Q: The target is a muconolactone isomerase domain-containing protein from Candidatus Methanomassiliicoccus intestinalis, possibly just one domain of it, and the binder is a nanobody.

Target sequence: MKFLALMKINNDGIGNNDEENRKILTEKIIPGLKILESWEADGKLEGGLFHGQRSAVLIVEAESLDELDGMMETLHLNGAFDADIIELQPISDALAKDEEVLKTLDSSDA

Starting nanobody: EVQLVESGGGVVQPGGSLRLSCVASRIDIRLRDIAWYRQTPGNQRDWLATIVRADITMYADSVKGRFTVSRDNAKNTVYLQMNSLRPEDTALYYCRDIFKSYWGQGTLVTVSS

Modelled complex:
Amino acid sequence: MKFLALMKINNDGIGNNDEENRKILTEKIIPGLKILESWEADGKLEGGLFHGQRSAVLIVEAESLDELDGMMETLHLNGAFDADIIELQPISDALAKDEEVLKTLDSSDA
Amino acid sequence: EVQLVESGGGVVQPGGSLRLSCVASRIDIRLRDIAWYRQTPGNQRDWLATIVRADITMYADSVKGRFTVSRDNAKNTVYLQMNSLRPEDTALYYCRDIFKSYWGQGTLVTVSS
């Protein structure tokens, strides 16, 4: 199963001064990015971060909801980002459905 | 399928320490991303910490600074070192490979005065 994860920084990911920003960076952002880098190298996800804003788009392939939850718990409990998770269908499934629709339309032309 | 067995639970006083073990069989723990969870009766399992293959660790805010996850490759084991234990840490503790749908029996930790 493929999932889109759209991650956006929230208020807990924004510090009010340099000291708070340093703490957020060292305790949350950098460890999170290192985990993403490791999972990308292992082929567990693809994606990237936006230029000019603290957001990320990830494509996650997981065999089960438990696997997806484990990944998101590890990243989400940083507390700095909100994530929207959207299940994706395979392109081949969408193609097969539309090919069947086309056959139905061709049979109906009279 | 991956087998992970939790052990090391017991009864300790508040402020005490305990080390839990997550022993892997038939797989190499170095190749796995392992998380610790705990559960109290009637509640969902709470995530506590993860150690990924590159030995990067992440902790829930509730345990950060008190709990440490580590890996001993020679013993094929992941540890959860729990310090400064509190009564609210009383729970059944589980380890899991986050990329597998497997839950063991857990190991019980009781923190009582």
């Amino acid at each position: 199963m493929k999932f889109l994860a759209l991650m956006k920084i929230n208020n807990d990911g924004i510090g009010n001064n340099d000291e708070e920003n340093r703490k957020i960076l060292t305790e949350k952002i950098i460890p999170g990015l290192k985990i993403l880098e490791s999972w990308e190298a292992d082929g567990k996800l693809e994606g990237g971060l936006f230029h000019g804003q603290r957001s990320a788009v990830l494509i996650v392939e997981a065999e089960s909801l438990d696997e997806l939850d484990g990944m998101m718990e590890t990243l989400h409990l940083n507390g700095a980002f909100d994530a929207d998770i959207i299940e994706l269908q395979p392109i081949s499934d969408a193609l097969a459905k539309d090919e069947e629709v086309l056959k139905t339309l061709d049979s109906s032309d009279a | 399928e991956v087998q992970l067995v939790e052990s090391g639970g017991g009864v300790v006083q508040p402020g005490g320490s305990l080390r839990l073990s997550c022993v892997a069989s038939r797989i190499d723990i170095r190749l796995r991303d392992i998380a610790w969870y705990r559960q109290t009766p009637g509640n969902q399992r709470d995530w506590l910490a993860t150690i990924v293959r590159a030995d990067i660790t992440m902790y829930a805010d509730s345990v950060k600074g008190r709990f440490t996850v580590s890996r001993d490759n020679a013993k094929n084991t992941v540890y959860l070192q729990m310090n400064s234990l509190r009564p609210e840490d009383t729970a059944l503790y589980y380890c899991r490979d986050i990329f597998k749908s497997y839950w063991g029996q857990g190991t019980l930790v009781t923190v009582s005065s």

Where do they meet?

A: The site is mostly helical, with target residues Pro31, Lys34, Ile35, Ser38, Trp39, Asp42, Asp66, Glu67, Gly70, Met71, Glu73, Thr74 and Leu75, plus Lys44, Ser64 and His76 in loops. The nanobody starts out touching the target through all three CDR loops and its framework residues Tyr37 and Trp47. Numbering is sequential along each chain, not by an antibody scheme. All structures and binding effects here are model predictions, so experiments could show something different.

Q: Evaluate Arg53→Lys, Met58→Gln and Ile98→Val in the nanobody: better binder, worse or equivalent?

A: A better binder, by prediction. In CDR2, Lys53 keeps arginine's salt bridge to target Asp42. Met58 lies against the target's Pro31, Ile35, Thr74 and Asn78, whereas Gln58 touches Ile35 and His76 and hydrogen-bonds to the Leu75 backbone, which methionine's side chain cannot do. In CDR3, Val98 keeps target Gly70 and trades Trp39 for Met71. Binder Trp47 and the Tyr59 backbone also pick up target His76. The new polar contacts may explain the gain, though no replacement is isolated. All three enter the working design.

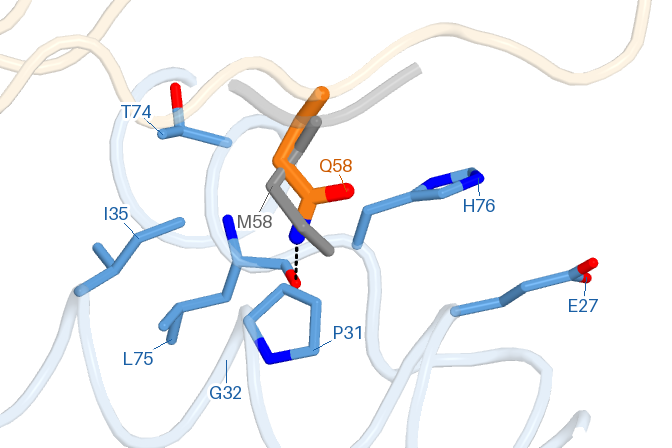
Met58→Gln near target Ile35, Leu75 and His76, with the old side chain gray, the new one orange and target residues blue. Dashes in these pictures mark polar contacts in a single prediction; the discussion ignores those that don't recur across predictions.

Q: What is the net effect of Asp28→Ile, Val52→Thr and Ala54→Lys?

A: A large predicted loss, with no reliable bound arrangement. Val52 rests on target Ile35, while Asp28 in CDR1 and Ala54 in CDR2 have no steady partners. The contacts do not reveal the cause. The working design stays.

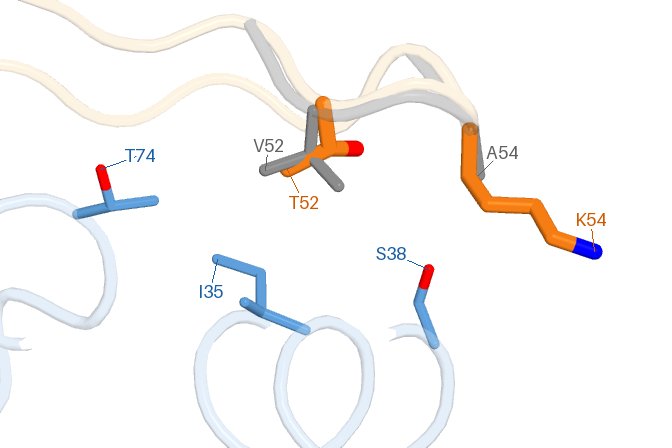
Val52→Thr and Ala54→Lys laid onto the earlier pose, beside target Ile35, Ser38 and Thr74.

Q: Do Val52→Tyr and Gln58→Ile make the binder less effective?

A: Yes, far less in the prediction, which finds no convincing pose. Tyrosine may be too bulky for valine's place against target Ile35, and isoleucine cannot supply glutamine's hydrogen bond to target Leu75. Neither is kept.

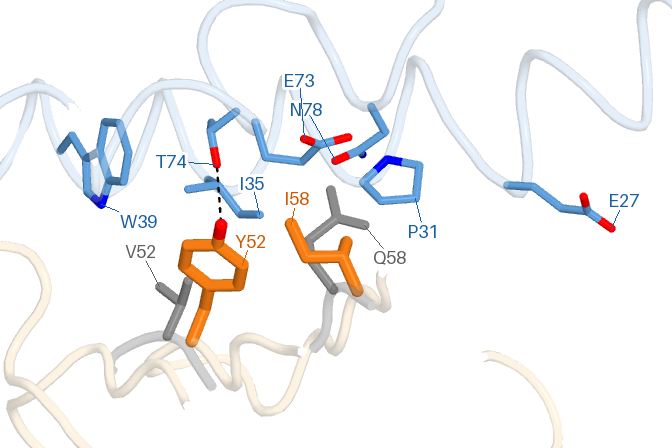
Gln58→Ile and Val52→Tyr, with target Pro31, Ile35, Trp39 and Thr74.

Q: Suppose Gln58→Ser and Val98→Tyr are present. Is this a poorer binder?

A: Yes, it is expected to be much poorer, and its placement is uncertain. Serine is probably too short to span target Ile35, Leu75 and His76, while tyrosine may crowd the spot valine fills over target Gly70 and Met71. Both are dropped.

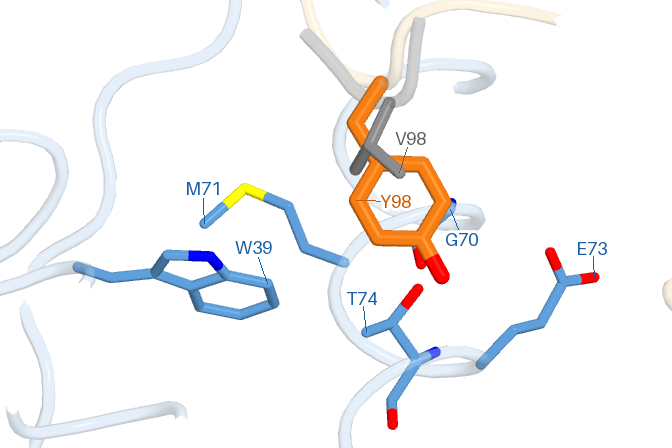
Val98→Tyr overlaid on the earlier pose, near target Trp39, Gly70 and Met71.

Q: How do Val52→Thr, Ile56→Tyr and Phe99→Met compare with the working design?

A: They give a far worse predicted binder with no dependable pose. Ile56 in CDR2 lies against target Lys34 and Ile35, and Phe99 in CDR3 touches target Trp39, Lys44, Glu67 and Met71. Swapping a compact branch for a ring at 56, and a ring for a flexible chain at 99, could spoil both fits. Nothing carries forward.

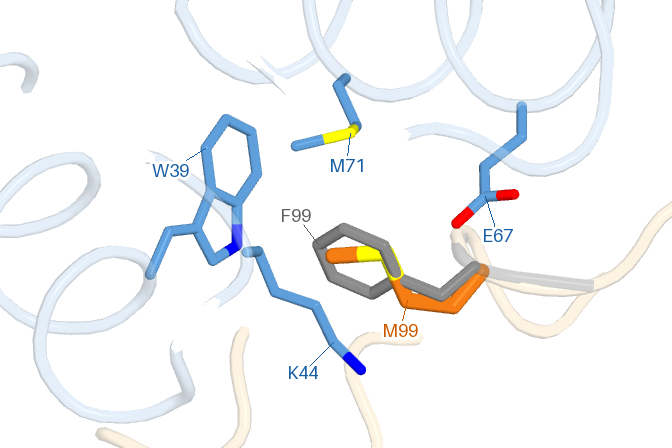
Phe99→Met among target Trp39, Lys44, Glu67 and Met71.

Q: What is the net effect of Ile56→Phe with Phe99→Met?

A: Again a large computed loss and no settled pose, so both are discarded. Position 52 is untouched this time, which suggests that the ring at 56, the methionine at 99 or both are enough to upset the interface.

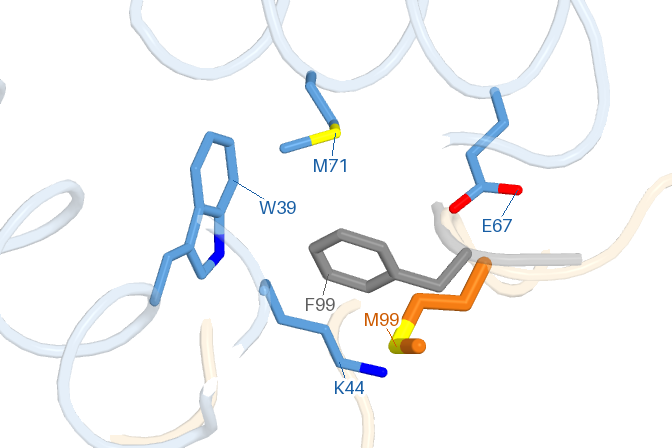
Phe99→Met placed on the earlier pose, with target Trp39, Lys44, Glu67 and Met71.

Q: Do Arg96→Gln and Phe99→Ser render the binder less effective?

A: Yes, far less by prediction, and it cannot be placed with confidence. Arg96 in CDR3 hydrogen-bonds to the backbone of target Asp66. Glutamine is shorter and uncharged, and serine would leave most of phenylalanine's space empty, so CDR3 may lose two supports at once. The working design stands.

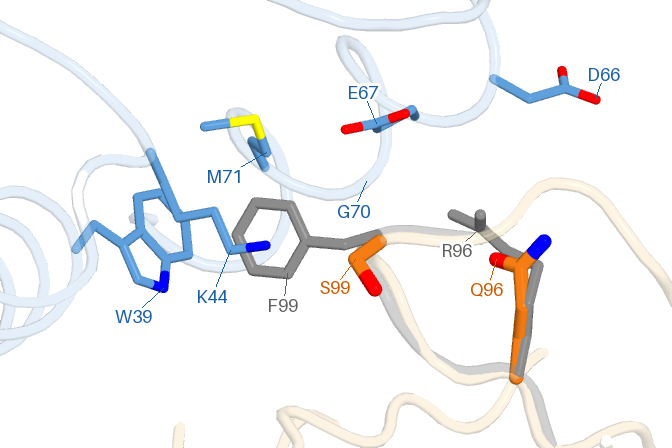
Phe99→Ser and Arg96→Gln laid onto the earlier pose, near target Trp39, Asp66 and Met71.

Q: Suppose the design carries Val52→Thr and Thr57→Ile. Does it bind more poorly?

A: No, it is predicted to bind better. Threonine is shaped much like valine and keeps the contact with target Ile35. Position 57 in CDR2 has no steady partner before or after, and binder Arg96 now also leans on target Asp66. These small shifts do not clearly explain the gain, but Thr52 seems unlikely to be the sole cause of the earlier losses. Both replacements join the working design.

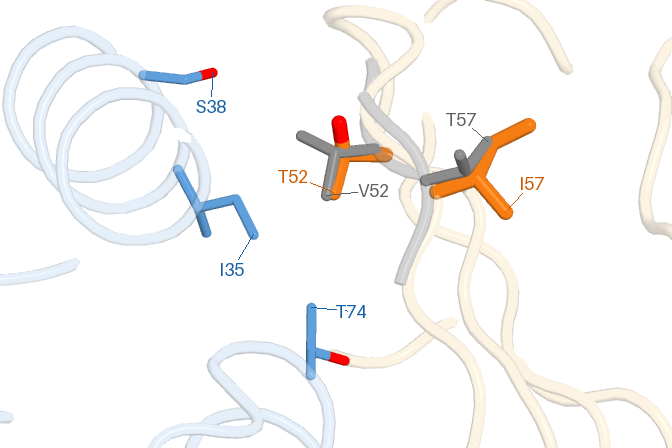
Val52→Thr and Thr57→Ile, with target Ile35, Ser38 and Thr74.

Q: Evaluate Arg96→Tyr and Phe99→Leu: better, worse or equivalent?

A: Worse, as modelled. Tyr96 only grazes target Asp66 and Glu67, losing arginine's backbone hydrogen bond. Leu99 keeps target Trp39, Lys44 and Met71 but not Glu67. Hydrogen bonds from binder Ser101 to target Ser64 and from binder Trp103 to target Asp66 also vanish, suggesting that this whole edge loosens. Neither replacement stays.

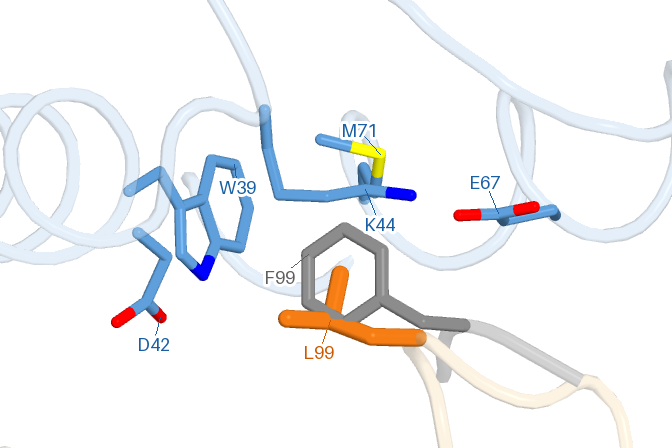
Phe99→Leu beside target Trp39, Lys44, Glu67 and Met71.

Q: What is the net effect of Ile29→Val and Ala54→Ile?

A: A net gain in predicted binding. Ala54 only brushes target Ser38, whereas the larger Ile54 settles against both Ser38 and Lys34, whose long carbon chain can suit a nonpolar neighbor. Position 29 in CDR1 has no steady contact either way. The added packing is the likelier cause, although the two are not separated. The working design takes both.

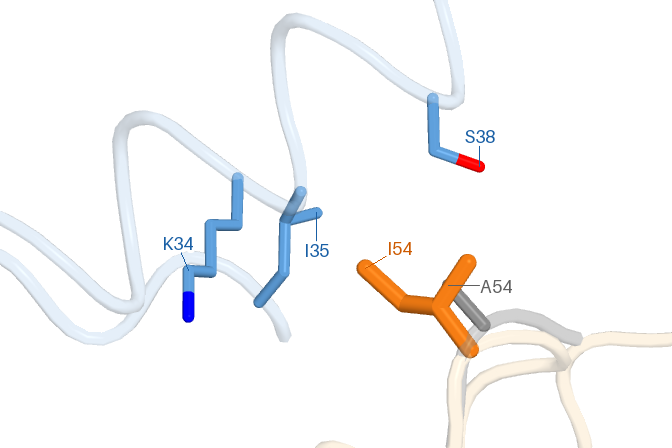
Ala54→Ile next to target Lys34, Ile35 and Ser38.

Q: Do Arg96→Glu and Phe99→Ile make the binder less effective?

A: Yes, much less, the prediction says. Glu96 has no steady contact, and its negative charge is probably unwelcome near target Asp66 and Glu67. Ile99 retains only target Lys44 and Met71. Binder Ser101 and Trp103 lose their hold on target Ser64 and Asp66, and a new contact between binder Ile54 and target Ile35 does not compensate. The pair is set aside.

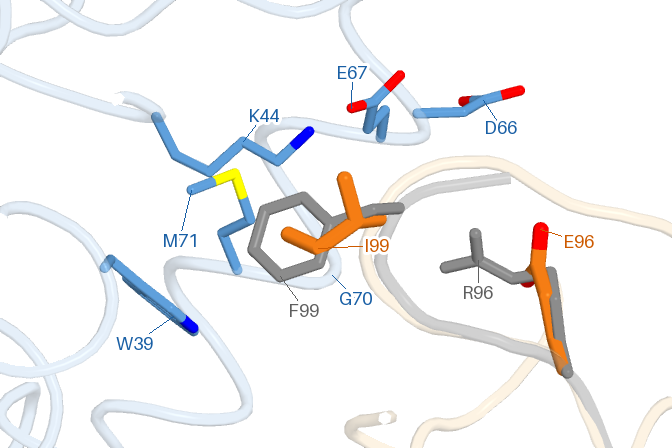
Phe99→Ile and Arg96→Glu, with target Trp39, Lys44, Asp66, Glu67 and Met71.

Q: Suppose Asp33→Phe and Thr50→Ile are present. Is the binder poorer?

A: Yes, far poorer by prediction, without a trustworthy pose. Asp33 in CDR1 hydrogen-bonds to target Trp39, and Thr50 in CDR2 both touches and hydrogen-bonds to target Thr74. Neither nonpolar side chain can make such a bond, which may account for the loss. Both are left out.

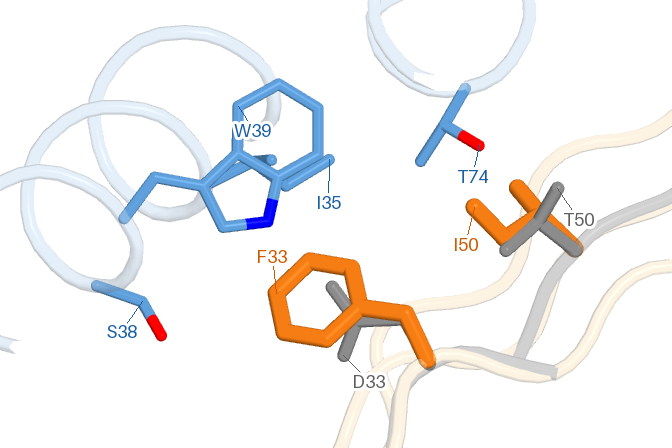
Asp33→Phe and Thr50→Ile overlaid on the earlier pose, near target Trp39 and Thr74.

Q: Evaluate Asp33→Phe with Lys53→Arg.

A: A far worse predicted binder, with no clear bound position. Arginine at 53 pairs with target Asp42 in the starting design, just as lysine does now. Suspicion therefore falls more on Phe33, which adds bulk and removes the hydrogen bond to target Trp39. The working design is unchanged.

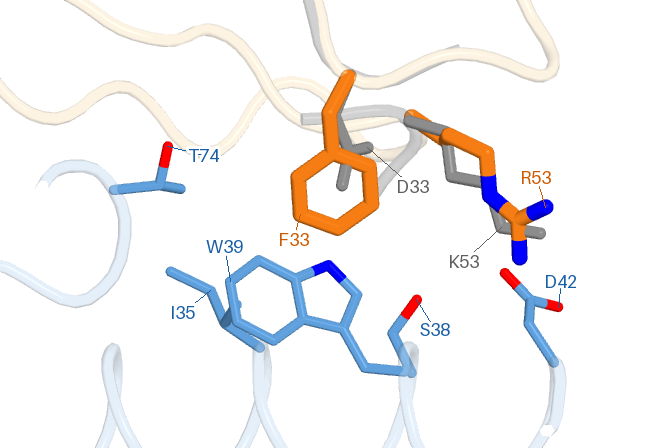
Lys53→Arg and Asp33→Phe placed on the earlier pose, with target Trp39 and Asp42.

Q: What is the net effect of Thr50→Asn and Gln58→Leu?

A: A large loss in computed binding. Asn50 still touches target Thr74 but makes no hydrogen bond. Leu58 meets target Pro31 and His76, giving up Ile35 and the Leu75 backbone. Binder Asp61 loses its hydrogen bond to target His76, and binder Arg96 leaves target Asp66. New contacts form, a salt bridge from binder Lys64 to target Glu27 and packing of binder Val98 on target Thr74, but apparently cannot offset the missing bonds. Neither replacement is kept.

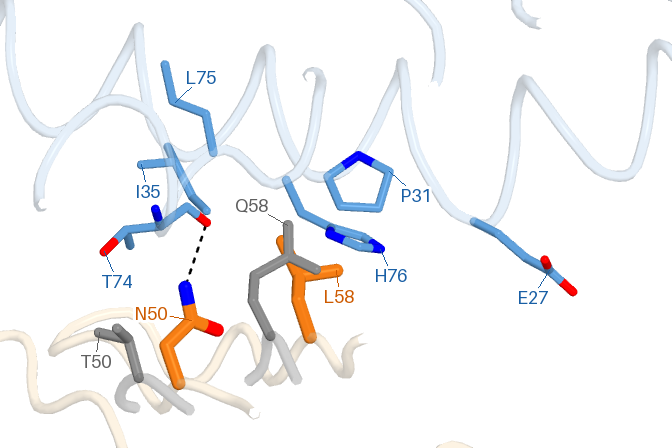
Gln58→Leu and Thr50→Asn near target Pro31, Thr74, Leu75 and His76.

Q: Do Asp33→Ala, Tyr59→Gln and Phe99→Trp render the binder less effective?

A: Yes, it is expected to be far less effective, and no credible pose emerges. Alanine cannot hydrogen-bond to target Trp39, and tryptophan may overfill phenylalanine's place. Tyr59 in CDR2 bonds to target His76 through its backbone, so the effect of changing its side chain is unclear. All three are dropped.

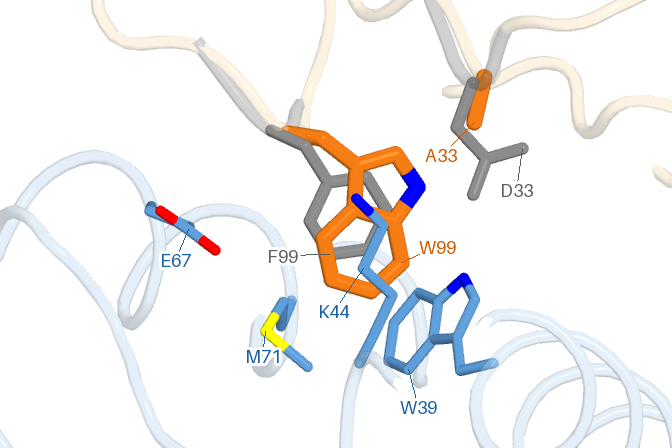
Phe99→Trp and Asp33→Ala laid onto the earlier pose, among target Trp39, Lys44, Glu67 and Met71.

Q: Suppose the design has Lys53→Ser, Ile54→Val and Arg96→Lys. Is it a poorer binder?

A: Yes, a poorer one in the prediction. Ser53 loses the salt bridge to target Asp42, and Val54 keeps target Ser38 but no longer reaches Lys34. Lys96 makes no steady contact, and binder Ser101 and Trp103 again lose their partners. Positive charge alone seems insufficient at 96, where arginine's longer reach and multiple hydrogen-bond donors may matter. None is carried forward.

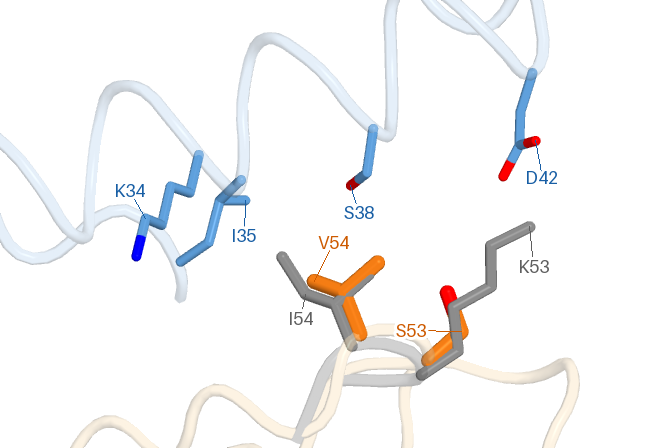
Ile54→Val and Lys53→Ser, with target Lys34, Ser38 and Asp42.

Q: Evaluate Thr50→Gly and Val98→Ile: better, worse or equivalent?

A: Worse, by prediction. Ile98 adds target Trp39 and Thr74 to valine's Gly70 and Met71, but Gly50 loses both the packing and the hydrogen bond with Thr74. Binder Asp61 also releases target His76, and binder Trp103 stops packing against target Asp66. Extra nonpolar contact does not appear to make up for these losses, so the working design stays.

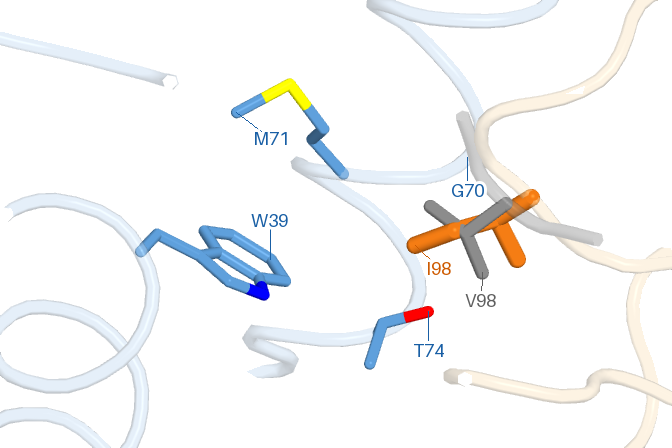
Val98→Ile beside target Trp39, Gly70, Met71 and Thr74.

Q: What is the net effect of Ile54→Leu, Val98→Pro and Phe99→Leu?

A: A large predicted loss, with no well-defined pose. Proline could distort CDR3 where it lies over target Gly70 and Met71, leucine at 99 covers less than phenylalanine, and leucine at 54 branches differently from the isoleucine against target Lys34 and Ser38. The causes cannot be separated, and all three are discarded.

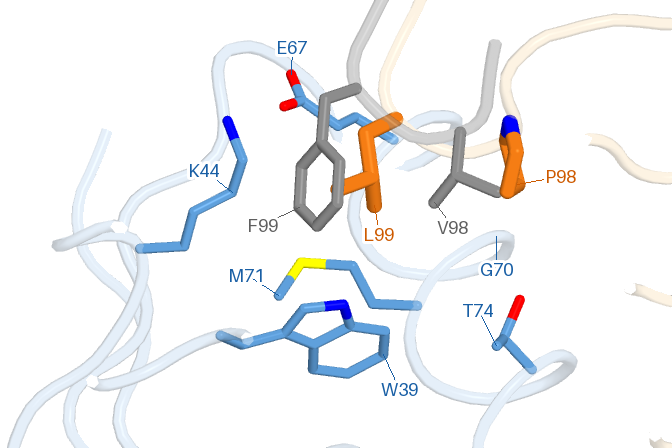
Phe99→Leu and Val98→Pro, with target Trp39, Lys44, Gly70 and Met71.

Q: Do Ile54→Glu and Gln58→His make the binder less effective?

A: Yes, far less as modelled, and its position is unresolved. Glutamate might seem a match for target Lys34, but it replaces nonpolar packing with a charge that is costly to bury. Histidine's rigid ring may not reach the target's Leu75 backbone as glutamine does. Neither is kept.

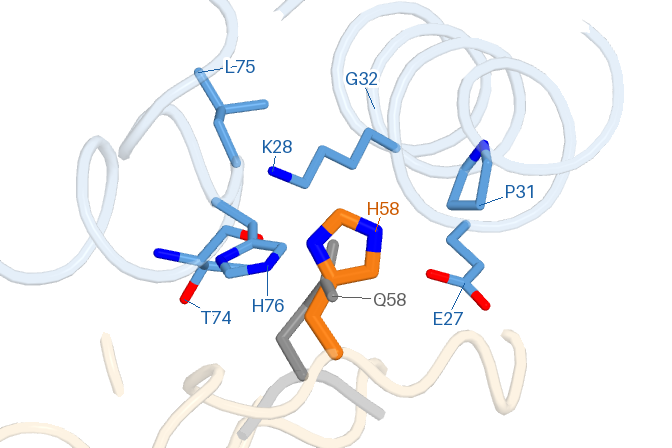
Gln58→His near target Pro31, Thr74, Leu75 and His76.

Q: Which design comes out best overall?

A: The working design, carrying Ile29→Val, Val52→Thr, Arg53→Lys, Ala54→Ile, Thr57→Ile, Met58→Gln and Ile98→Val. It is predicted to bind far better than the starting nanobody, though confidence in its modelled interface is only moderate.

Final sequence: EVQLVESGGGVVQPGGSLRLSCVASRIDVRLRDIAWYRQTPGNQRDWLATITKIDIIQYADSVKGRFTVSRDNAKNTVYLQMNSLRPEDTALYYCRDVFKSYWGQGTLVTVSS

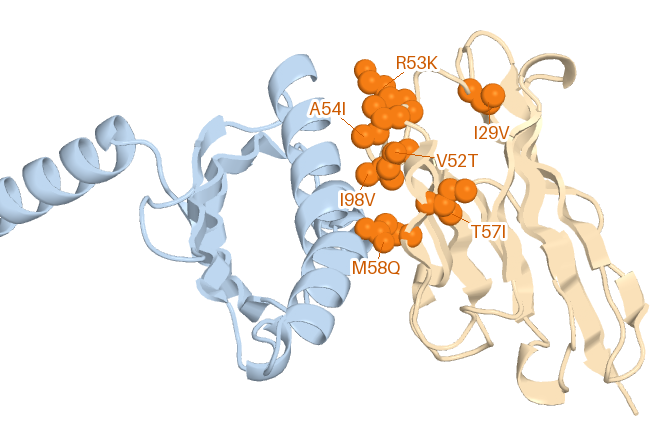
The whole final complex, with the target pale blue, the binder pale orange and side chains that differ from the start as orange spheres.

Q: What does this target want from a binder?

A: The predictions favor closely fitting side chains on its helices, held by specific polar bonds. Because replacements come in groups, each preference is an inference.

For packing, they favor binder Phe99 against target Trp39, Lys44, Glu67 and Met71, a compact Val98 over target Gly70 and Met71, and a small branched residue such as Thr52 on target Ile35. Isoleucines at binder 54 and 56 cover the target's Pro31, Lys34, Ile35 and Ser38 between them.

For polar contacts, they favor binder Asp33 for target Trp39, Thr50 for target Thr74, a positive side chain at 53 for target Asp42, Gln58 for the target's Leu75 backbone, and Arg96 for target Asp66. Binder Tyr37, Trp47, Tyr59, Asp61, Ser101 and Trp103 add support at target Glu73, His76, Ser64 and Asp66.

The things to avoid are aromatic rings at binder 52, 56 or 98, proline at 98, charged side chains at 54, and giving up the hydrogen bonds at 33, 50 or 58. Arg96 and Phe99 are best left in place, since every design that replaces either is predicted to bind worse.